# Changing a minibinder against nucleoid-associated protein CMB91_00475

The target was nucleoid-associated protein CMB91_00475 from Cytophagia.

Target sequence: MLDMMKMMGKIKEAQEKMKKIKDELDTIELKSESGAGLVSVHINGKKEILSINIDKSILDEKEMLQDLVVAATNKALNDIDIKIKEHMKEKTGDILPNIPGFDMGNLFK

Starting binder: SDEELRRFAEILASFIKDLIRLVFDFRGEDGADDVIDSITREEAEEAAREYFPDDPDLARELARLLYEFLKQ

Predicted starting complex, target first:
């Protein structure tokens, strides 16, 4: 019974650390650009688009504007995935306990 | 005690589900609940035996409770 109480404490600690890691995702931010900076997209680790900036020089160019917004948005989605993966690997290296019967290492590949 | 075992099973199940959901959130994918629903009784039994390798009755009861909480 004492060993079970120690194990409950370790699992609860890991659960609290996981919650903190999840809450920190919105502190991960970046900007991605298209058209040499004519459009930029600001995104966070929860994949919320925070802002889009469009250069005045393309406001009358409907098809170019649409294409560059799509390009910048897709680049931002790809770039934030990479940054989230780096964050998760850094933060989970020592805090994921071995859960018997479950292959936790595969979850982050 | 039975209450301690039940509490441990609840915390462990919650941790497993939270971890699976975190990975799916990280990948931007739906389907975490489907993976949780696919967890087999055999996987719960394997986990329970590793926590209590010398007490098969306790391991069996943990497996039952763990599986119960995973499916809630």
């Amino acid at each position: 019974m004492l060993d079970m109480m120690k194990m409950m404490g370790k699992i609860k600690e890991a659960q609290e650390k996981m919650k903190k890691i999840k809450d920190e995702l919105d502190t991960i931010e970046l900007k991605s650009e298209s058209g040499a900076g004519l459009v930029s997209v600001h995104i966070n680790g929860k994949k919320e688009i925070l802002s889009i900036n469009i250069d005045k020089s393309i406001l009358d160019e409907k098809e170019m504007l649409q294409d560059l917004v799509v390009a910048a948005t897709n680049k931002a989605l790809n770039d934030i995935d990479i940054k989230i993966k780096e964050h998760m690997k850094e933060k989970t290296g020592d805090i994921l306990p071995n859960i018997p019967g479950f292959d936790m290492g595969n979850l982050f590949k | 005690s039975d209450e301690e075992l039940r509490r441990f099973a609840e915390i462990l199940a919650s941790f497993i589900k939270d971890l699976i959901r975190l990975v799916f959130d990280f990948r931007g994918e739906d389907g975490a609940d489907d993976v949780i629903d696919s967890i087999t009784r055999e996987e719960a039994e394997e986990a329970a035996r590793e926590y209590f390798p010398d007490d098969p009755d306790l391991a069996r009861e943990l497996a039952r409770l763990l599986y119960e909480f995973l499916k809630q």

All structures and outcomes here came from computation, and none was measured in an experiment.

## 1. E4K, F8L, L22A and R27E

The first mutant changed four residues in binder helix 1. Their original contacts were unknown, because the starting design, the first parent, could not be placed reliably on the target. Predicted binding was weaker. The mutant's placement was also uncertain, so no contact explained the loss.

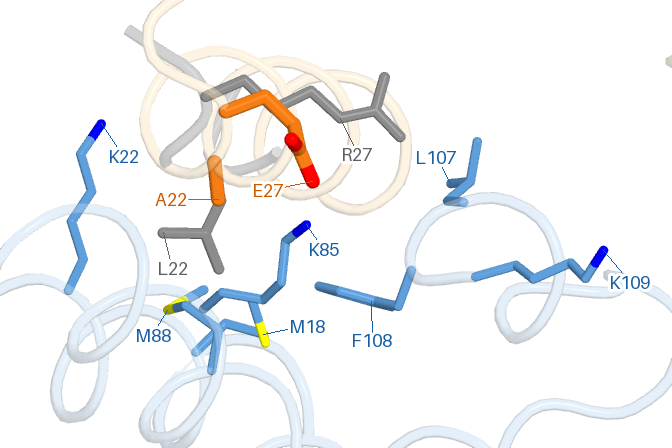
R27E and L22A, with old side chains in gray, new ones in orange, and target residues including M18, K22, M88 and F108 in blue. These views use one predicted model apiece and draw its polar contacts as dashes; the description keeps to bonds found in a majority of the models.

## 2. R27M

Binder R27, with no known partners, became methionine. This was predicted to destabilize the complex. The binding mode remained unresolved, as did the reason.

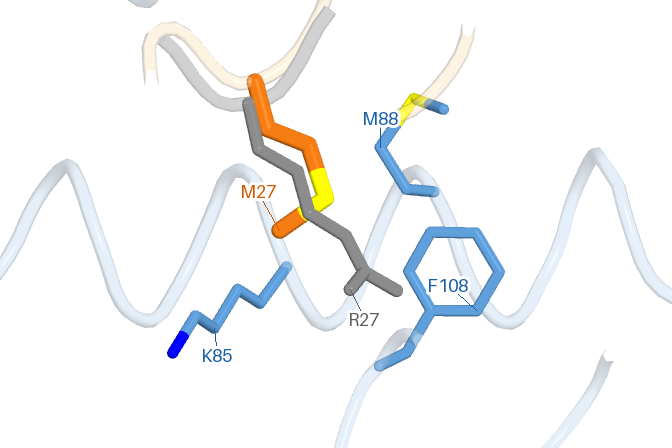
R27M near target K85, M88 and F108, with the old binder laid onto the new pose.

## 3. L22F

Binder L22, whose contacts were likewise unknown, became phenylalanine. The modelled interface improved, and this mutant became the parent. It had a defined position, with F22 nestled against target M18, I21, K22, M88, T92 and F108. The larger ring probably anchored the binder by filling this mostly hydrophobic pocket.

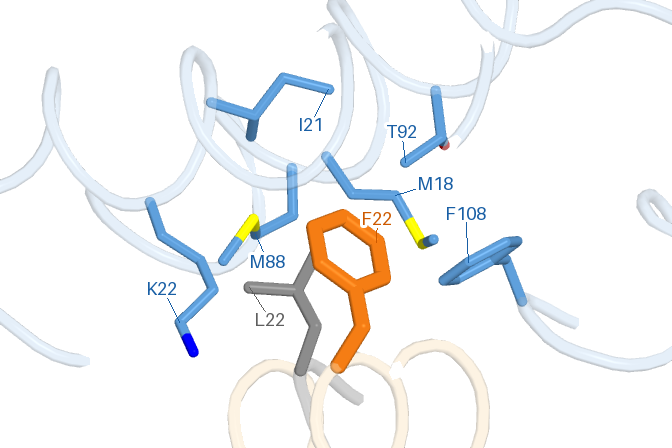
L22F among target M18, I21, K22, M88, T92 and F108.

## 4. E4F

Binder E4, which lay against target M1, became phenylalanine. The change was expected to reduce affinity. The binder no longer docked convincingly, leaving no contacts to interpret.

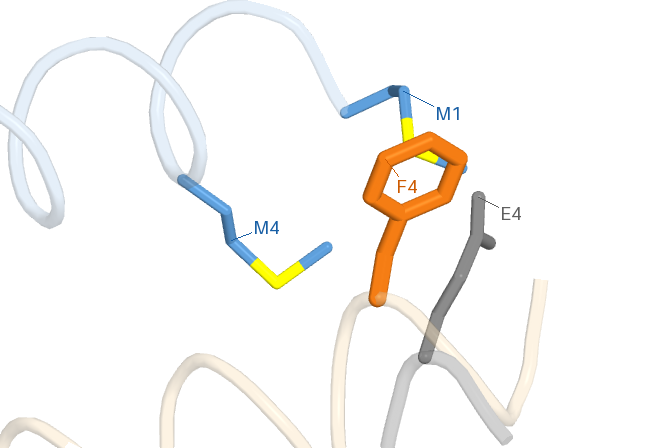
E4F beside target M1 and M4.

## 5. E4F, R7D, F22E and D25E

Before these changes, binder E4 touched target M1, R7 sat near the similarly charged target K12, F22 filled its pocket, and D25 formed a salt bridge with target K22. Predicted binding was much weaker, with no dependable placement. Putting a charge in the F22 pocket was a plausible cause, though it was not tested alone.

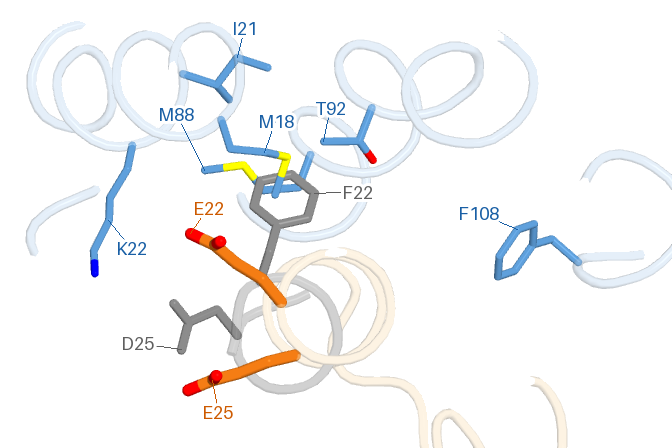
F22E and D25E with target M18, I21, K22, M88, T92 and F108.

## 6. A47V

In binder helix 3, A47 had no lasting contact with the target and was changed to valine. The modelled interaction got stronger, and the change was kept. V47 reached target F102, while binder L19 gained contact with target F108 and binder E50 with target P100. The added bulk likely helped the binder close around this target loop.

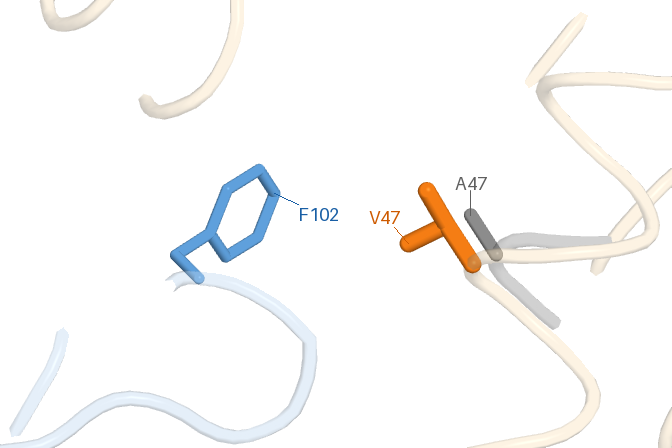
A47V next to target F102.

## 7. I16V, F24Q, D25V and F26Y

In binder helix 1, I16 touched target F102, F24 had no regular partner, D25 paired with target K22, and F26 rested on target K85, M88, K89 and F108. Changing all four was predicted to stabilize the complex greatly, giving a new parent.

V16 still touched target F102, and Q24 stayed out of contact. V25 traded the salt bridge for packing on target M88, while Y26 kept the ring contacts and added hydrogen bonds to the backbone of target F108 and K109. Binder F8 gained target I11, but binder L19 and F52 lost their packing on target F108 and M4, respectively. Better nonpolar coverage of M88 may have helped, although no single change could be credited.

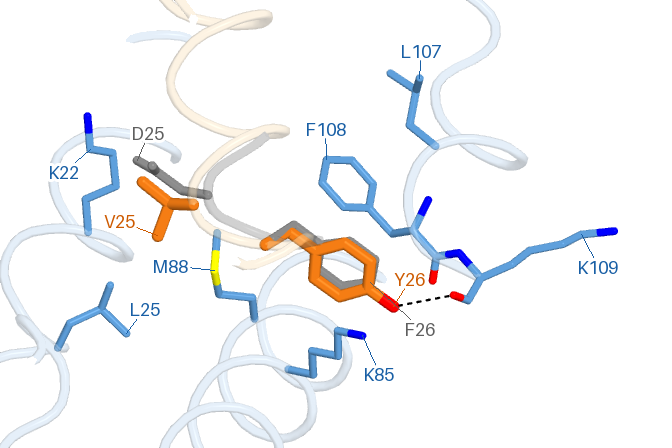
F26Y and D25V with target residues including K22, M88, F108 and K109.

## 8. G28R, E50V and Y51L

Binder loop residue G28 grazed target K47 and D81. In helix 3, E50 touched target P100 and G101, while Y51 lay against target M7 and P100 and hydrogen-bonded to the latter's backbone. With all three replaced, the modelled interface deteriorated.

R28 packed against target D81 and I84 and formed a salt bridge with D81, but approached the positive target K47. V50 and L51 retained the old packing partners without the hydrogen bond. That loss, charge repulsion or reduced loop flexibility could have been responsible.

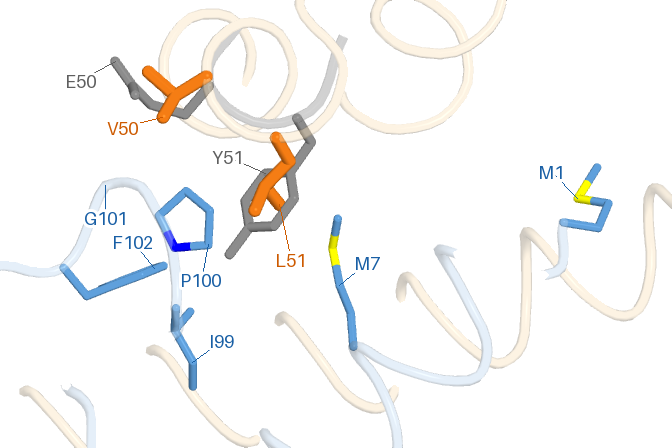
Y51L and E50V with target residues including M7, P100 and G101.

## 9. V16K

Binder V16, in contact with target F102, became lysine. This was expected to reduce affinity sharply. No reliable binding mode remained, probably because a long, charged side chain was poorly tolerated in the nonpolar packing around F102.

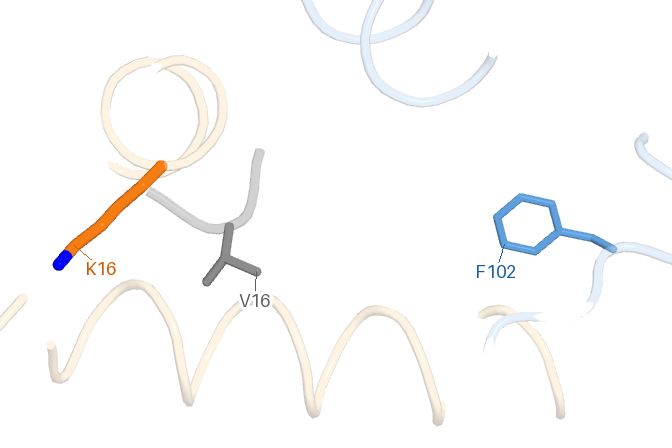
V16K beside target F102.

## 10. L19E

Glutamate replaced binder L19, which sat among target M18, F102, M104 and L107. The modelled interaction got far weaker, and the binder's position became uncertain. Burying a carboxylate among these hydrophobic residues would likely strip it of water without supplying a polar partner.

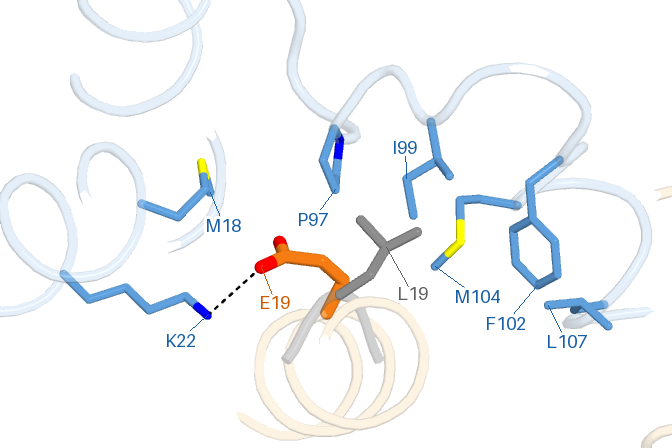
L19E with target residues including M18, F102, M104 and L107.

## 11. Y26V

Valine replaced binder Y26, which covered target K85, M88, K89 and F108 and hydrogen-bonded to the target's C-terminal backbone. Predicted binding was weaker. V26 retained only target M88 and F108, and binder V25 lost its hold on M88. Valine was probably too short for the patch, and its branching is also less favorable in a helix.

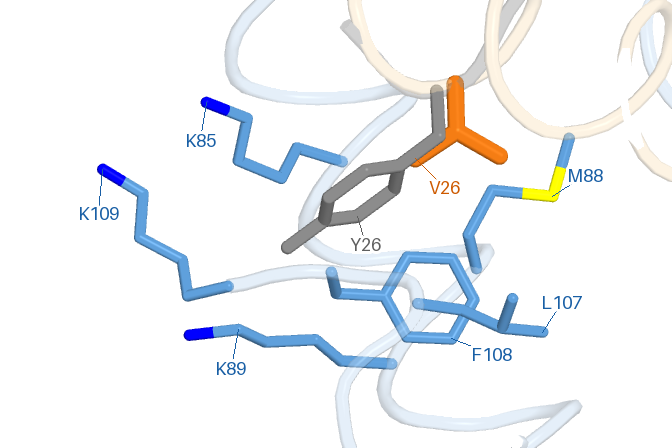
Y26V with target residues including K85, M88, K89 and F108.

## 12. Y26M

The same binder tyrosine, with its packing and backbone hydrogen bonds, became methionine. Predicted binding was about the same, so the parent stayed. M26 reached target K85, M88 and F108 without those bonds. Binder F52 gained packing on target M4, while binder V23 lost target L107. A long nonpolar chain apparently could stand in for the ring.

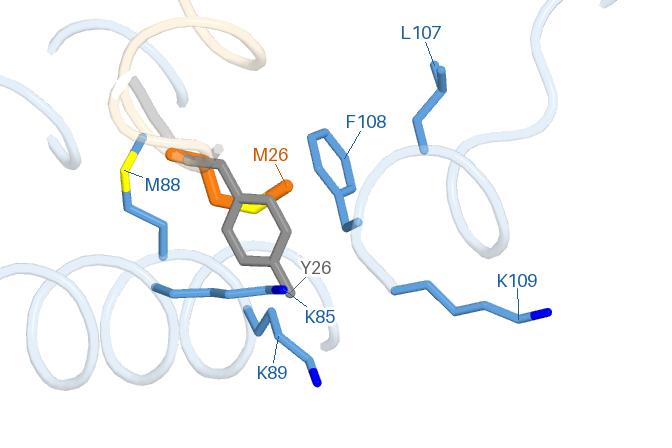
Y26M near target K85, M88, K89, L107, F108 and K109.

## 13. F52V

Binder F52, a loop residue that only brushed target M4, became valine. The modelled interface deteriorated markedly. V52 had no persistent target contact. Elsewhere, binder F22 lost its packing on target F108, binder Y26 its hydrogen bond to that residue, and binder E50 its contact with target P100. The ring's own contact did not explain so large an effect, but it may have supported the binder's fold or orientation.

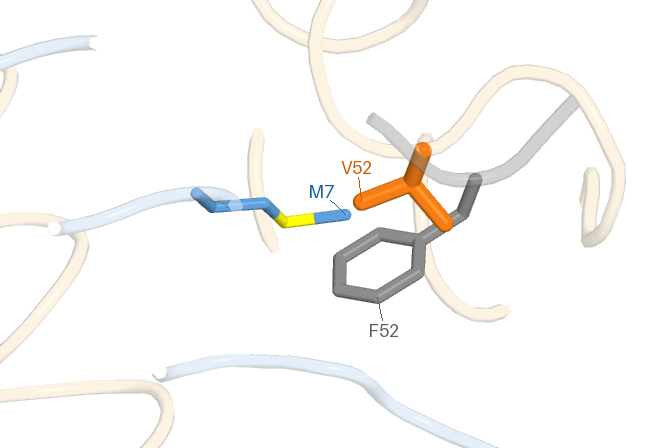
F52V near target M7, with the old binder laid onto the new pose.

## 14. Y26F

This reversal removed the hydroxyl from binder Y26, which hydrogen-bonded to the backbone of target F108 and K109. Expected affinity was essentially unchanged, and the parent kept tyrosine. F26 lay against target K85, M88, K89, F108 and K109. Together with the valine and methionine mutants, this suggested that reach and packing mattered more here than hydrogen bonding.

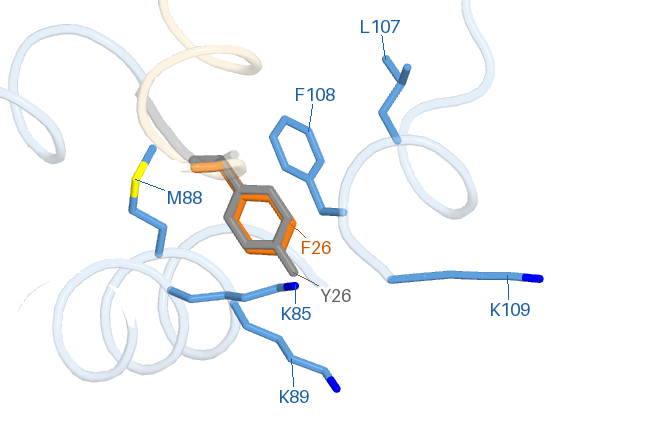
Y26F with target residues including M88, F108 and K109.

## 15. E4Q, D18E and F22V

In the parent, E4 skimmed target M4, D18 hydrogen-bonded to target Q15, and F22 occupied its pocket. The three changes were predicted to destabilize the complex severely.

Q4 made only glancing contacts, while E18 packed against target Q15, M18 and K19 and formed a salt bridge with target K22. V22 kept target M18, M88 and F108 but lost I21, K22 and T92. An underfilled pocket was the likeliest explanation, though the other changes may have contributed.

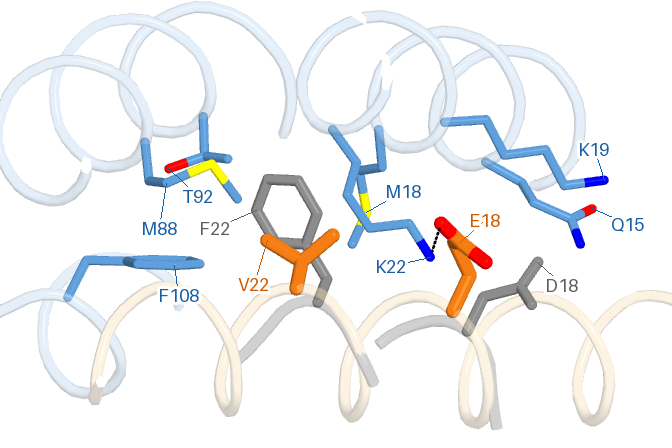
F22V and D18E with target residues including Q15, M18, K22 and M88.

## 16. I11S, V23T and S38G

Binder I11 touched target M8, I11 and K12, binder V23 touched target L107 and F108, and S38 in binder helix 2 had no consistent target partner. Predicted binding was stronger, and all three changes were carried forward.

S11 kept only target M8, T23 kept both partners, and G38 had none. Binder F15 and D18 gained packing on target A14 and Q15, respectively, while binder F8 lost target I11 and binder Y26 its hydrogen bond to target F108. A smaller residue 11 may have let helix 1 settle closer, but its effect was not isolated.

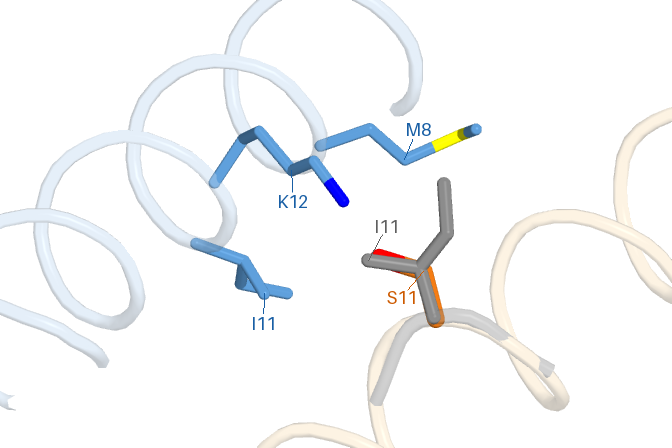
Binder I11S beside target M8, I11 and K12.

## 17. E4H

Histidine replaced binder E4, which lightly touched target M4. The modelled interaction got weaker. H4 only grazed target M1 and M4, which explained little. Since phenylalanine had also fared worse here, glutamate may have suited the start of the helix or the lysine-rich target segment nearby.

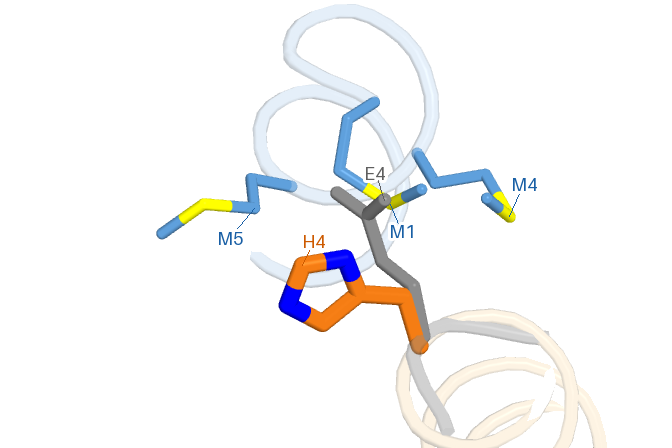
E4H near target M1, M4 and M5.

## 18. G31A

Binder G31, in a loop without sustained target contact, became alanine. The change was expected to reduce affinity. A31 gained no contacts that could account for this, so the loop may have needed a backbone shape that favors glycine.

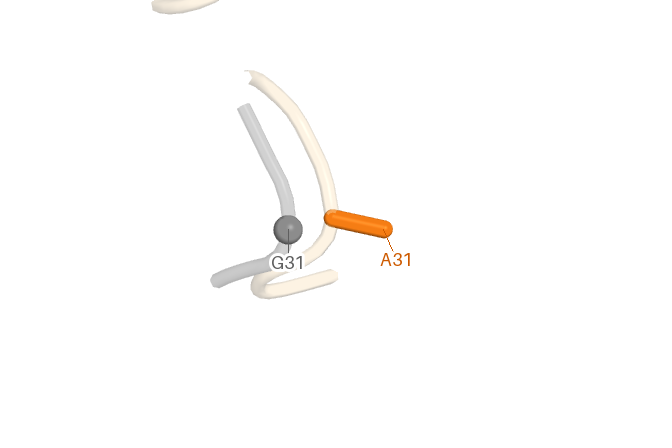
G31A, with no target residue close enough to be drawn.

## 19. L58M

In binder helix 4, L58 had no stable target contact and became methionine. The modelled interface was about as good as before, and the change was not kept. M58 also stayed off the target, although binder L12 gained contact with target I11. The similar hydrophobic side chain was probably easy to accommodate.

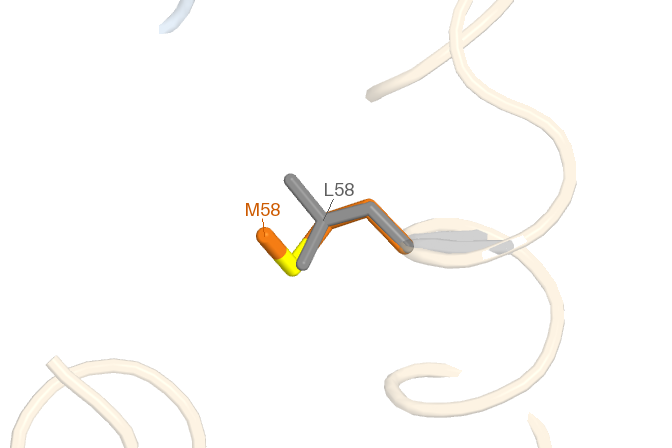
L58M, with no target residue within drawing range.

## The best design and what the target wants

Mutant 16 was the best overall, with far stronger predicted binding than the start and a confidently modelled interface. It carried I11S, I16V, L22F, V23T, F24Q, D25V, F26Y, S38G and A47V.

Final binder: SDEELRRFAESLASFVKDLIRFTQVYRGEDGADDVIDGITREEAEEVAREYFPDDPDLARELARLLYEFLKQ

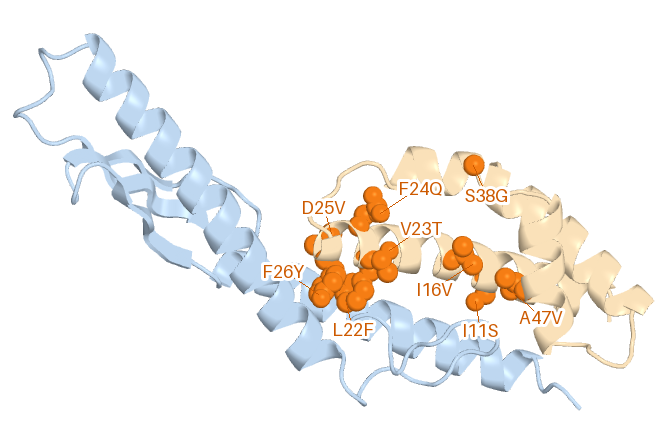
The final complex, with the target in pale blue, the binder in pale orange and side chains that differ from the start as orange spheres.

The predictions favored a largely hydrophobic face on binder helix 1. Position 22 did best with phenylalanine, lodged between target M18, I21, M88 and F108. Position 26 suited a long or aromatic side chain, with tyrosine, phenylalanine and methionine about equal. Nonpolar binder V16 and L19, along with V47 in helix 3, met target F102. Binder F15 also packed broadly there, though it was never varied.

Around this core, binder S14 and D18 hydrogen-bonded to target Q15, binder Y51 to the backbone of target P100, and binder F8 covered the target's N-terminal end. The predictions argued against charges at binder positions 16 and 19, and probably 22, and against shortening 26, or probably 22, to valine. They also favored keeping binder E4, G31 and F52, even though these made little or no contact with the target.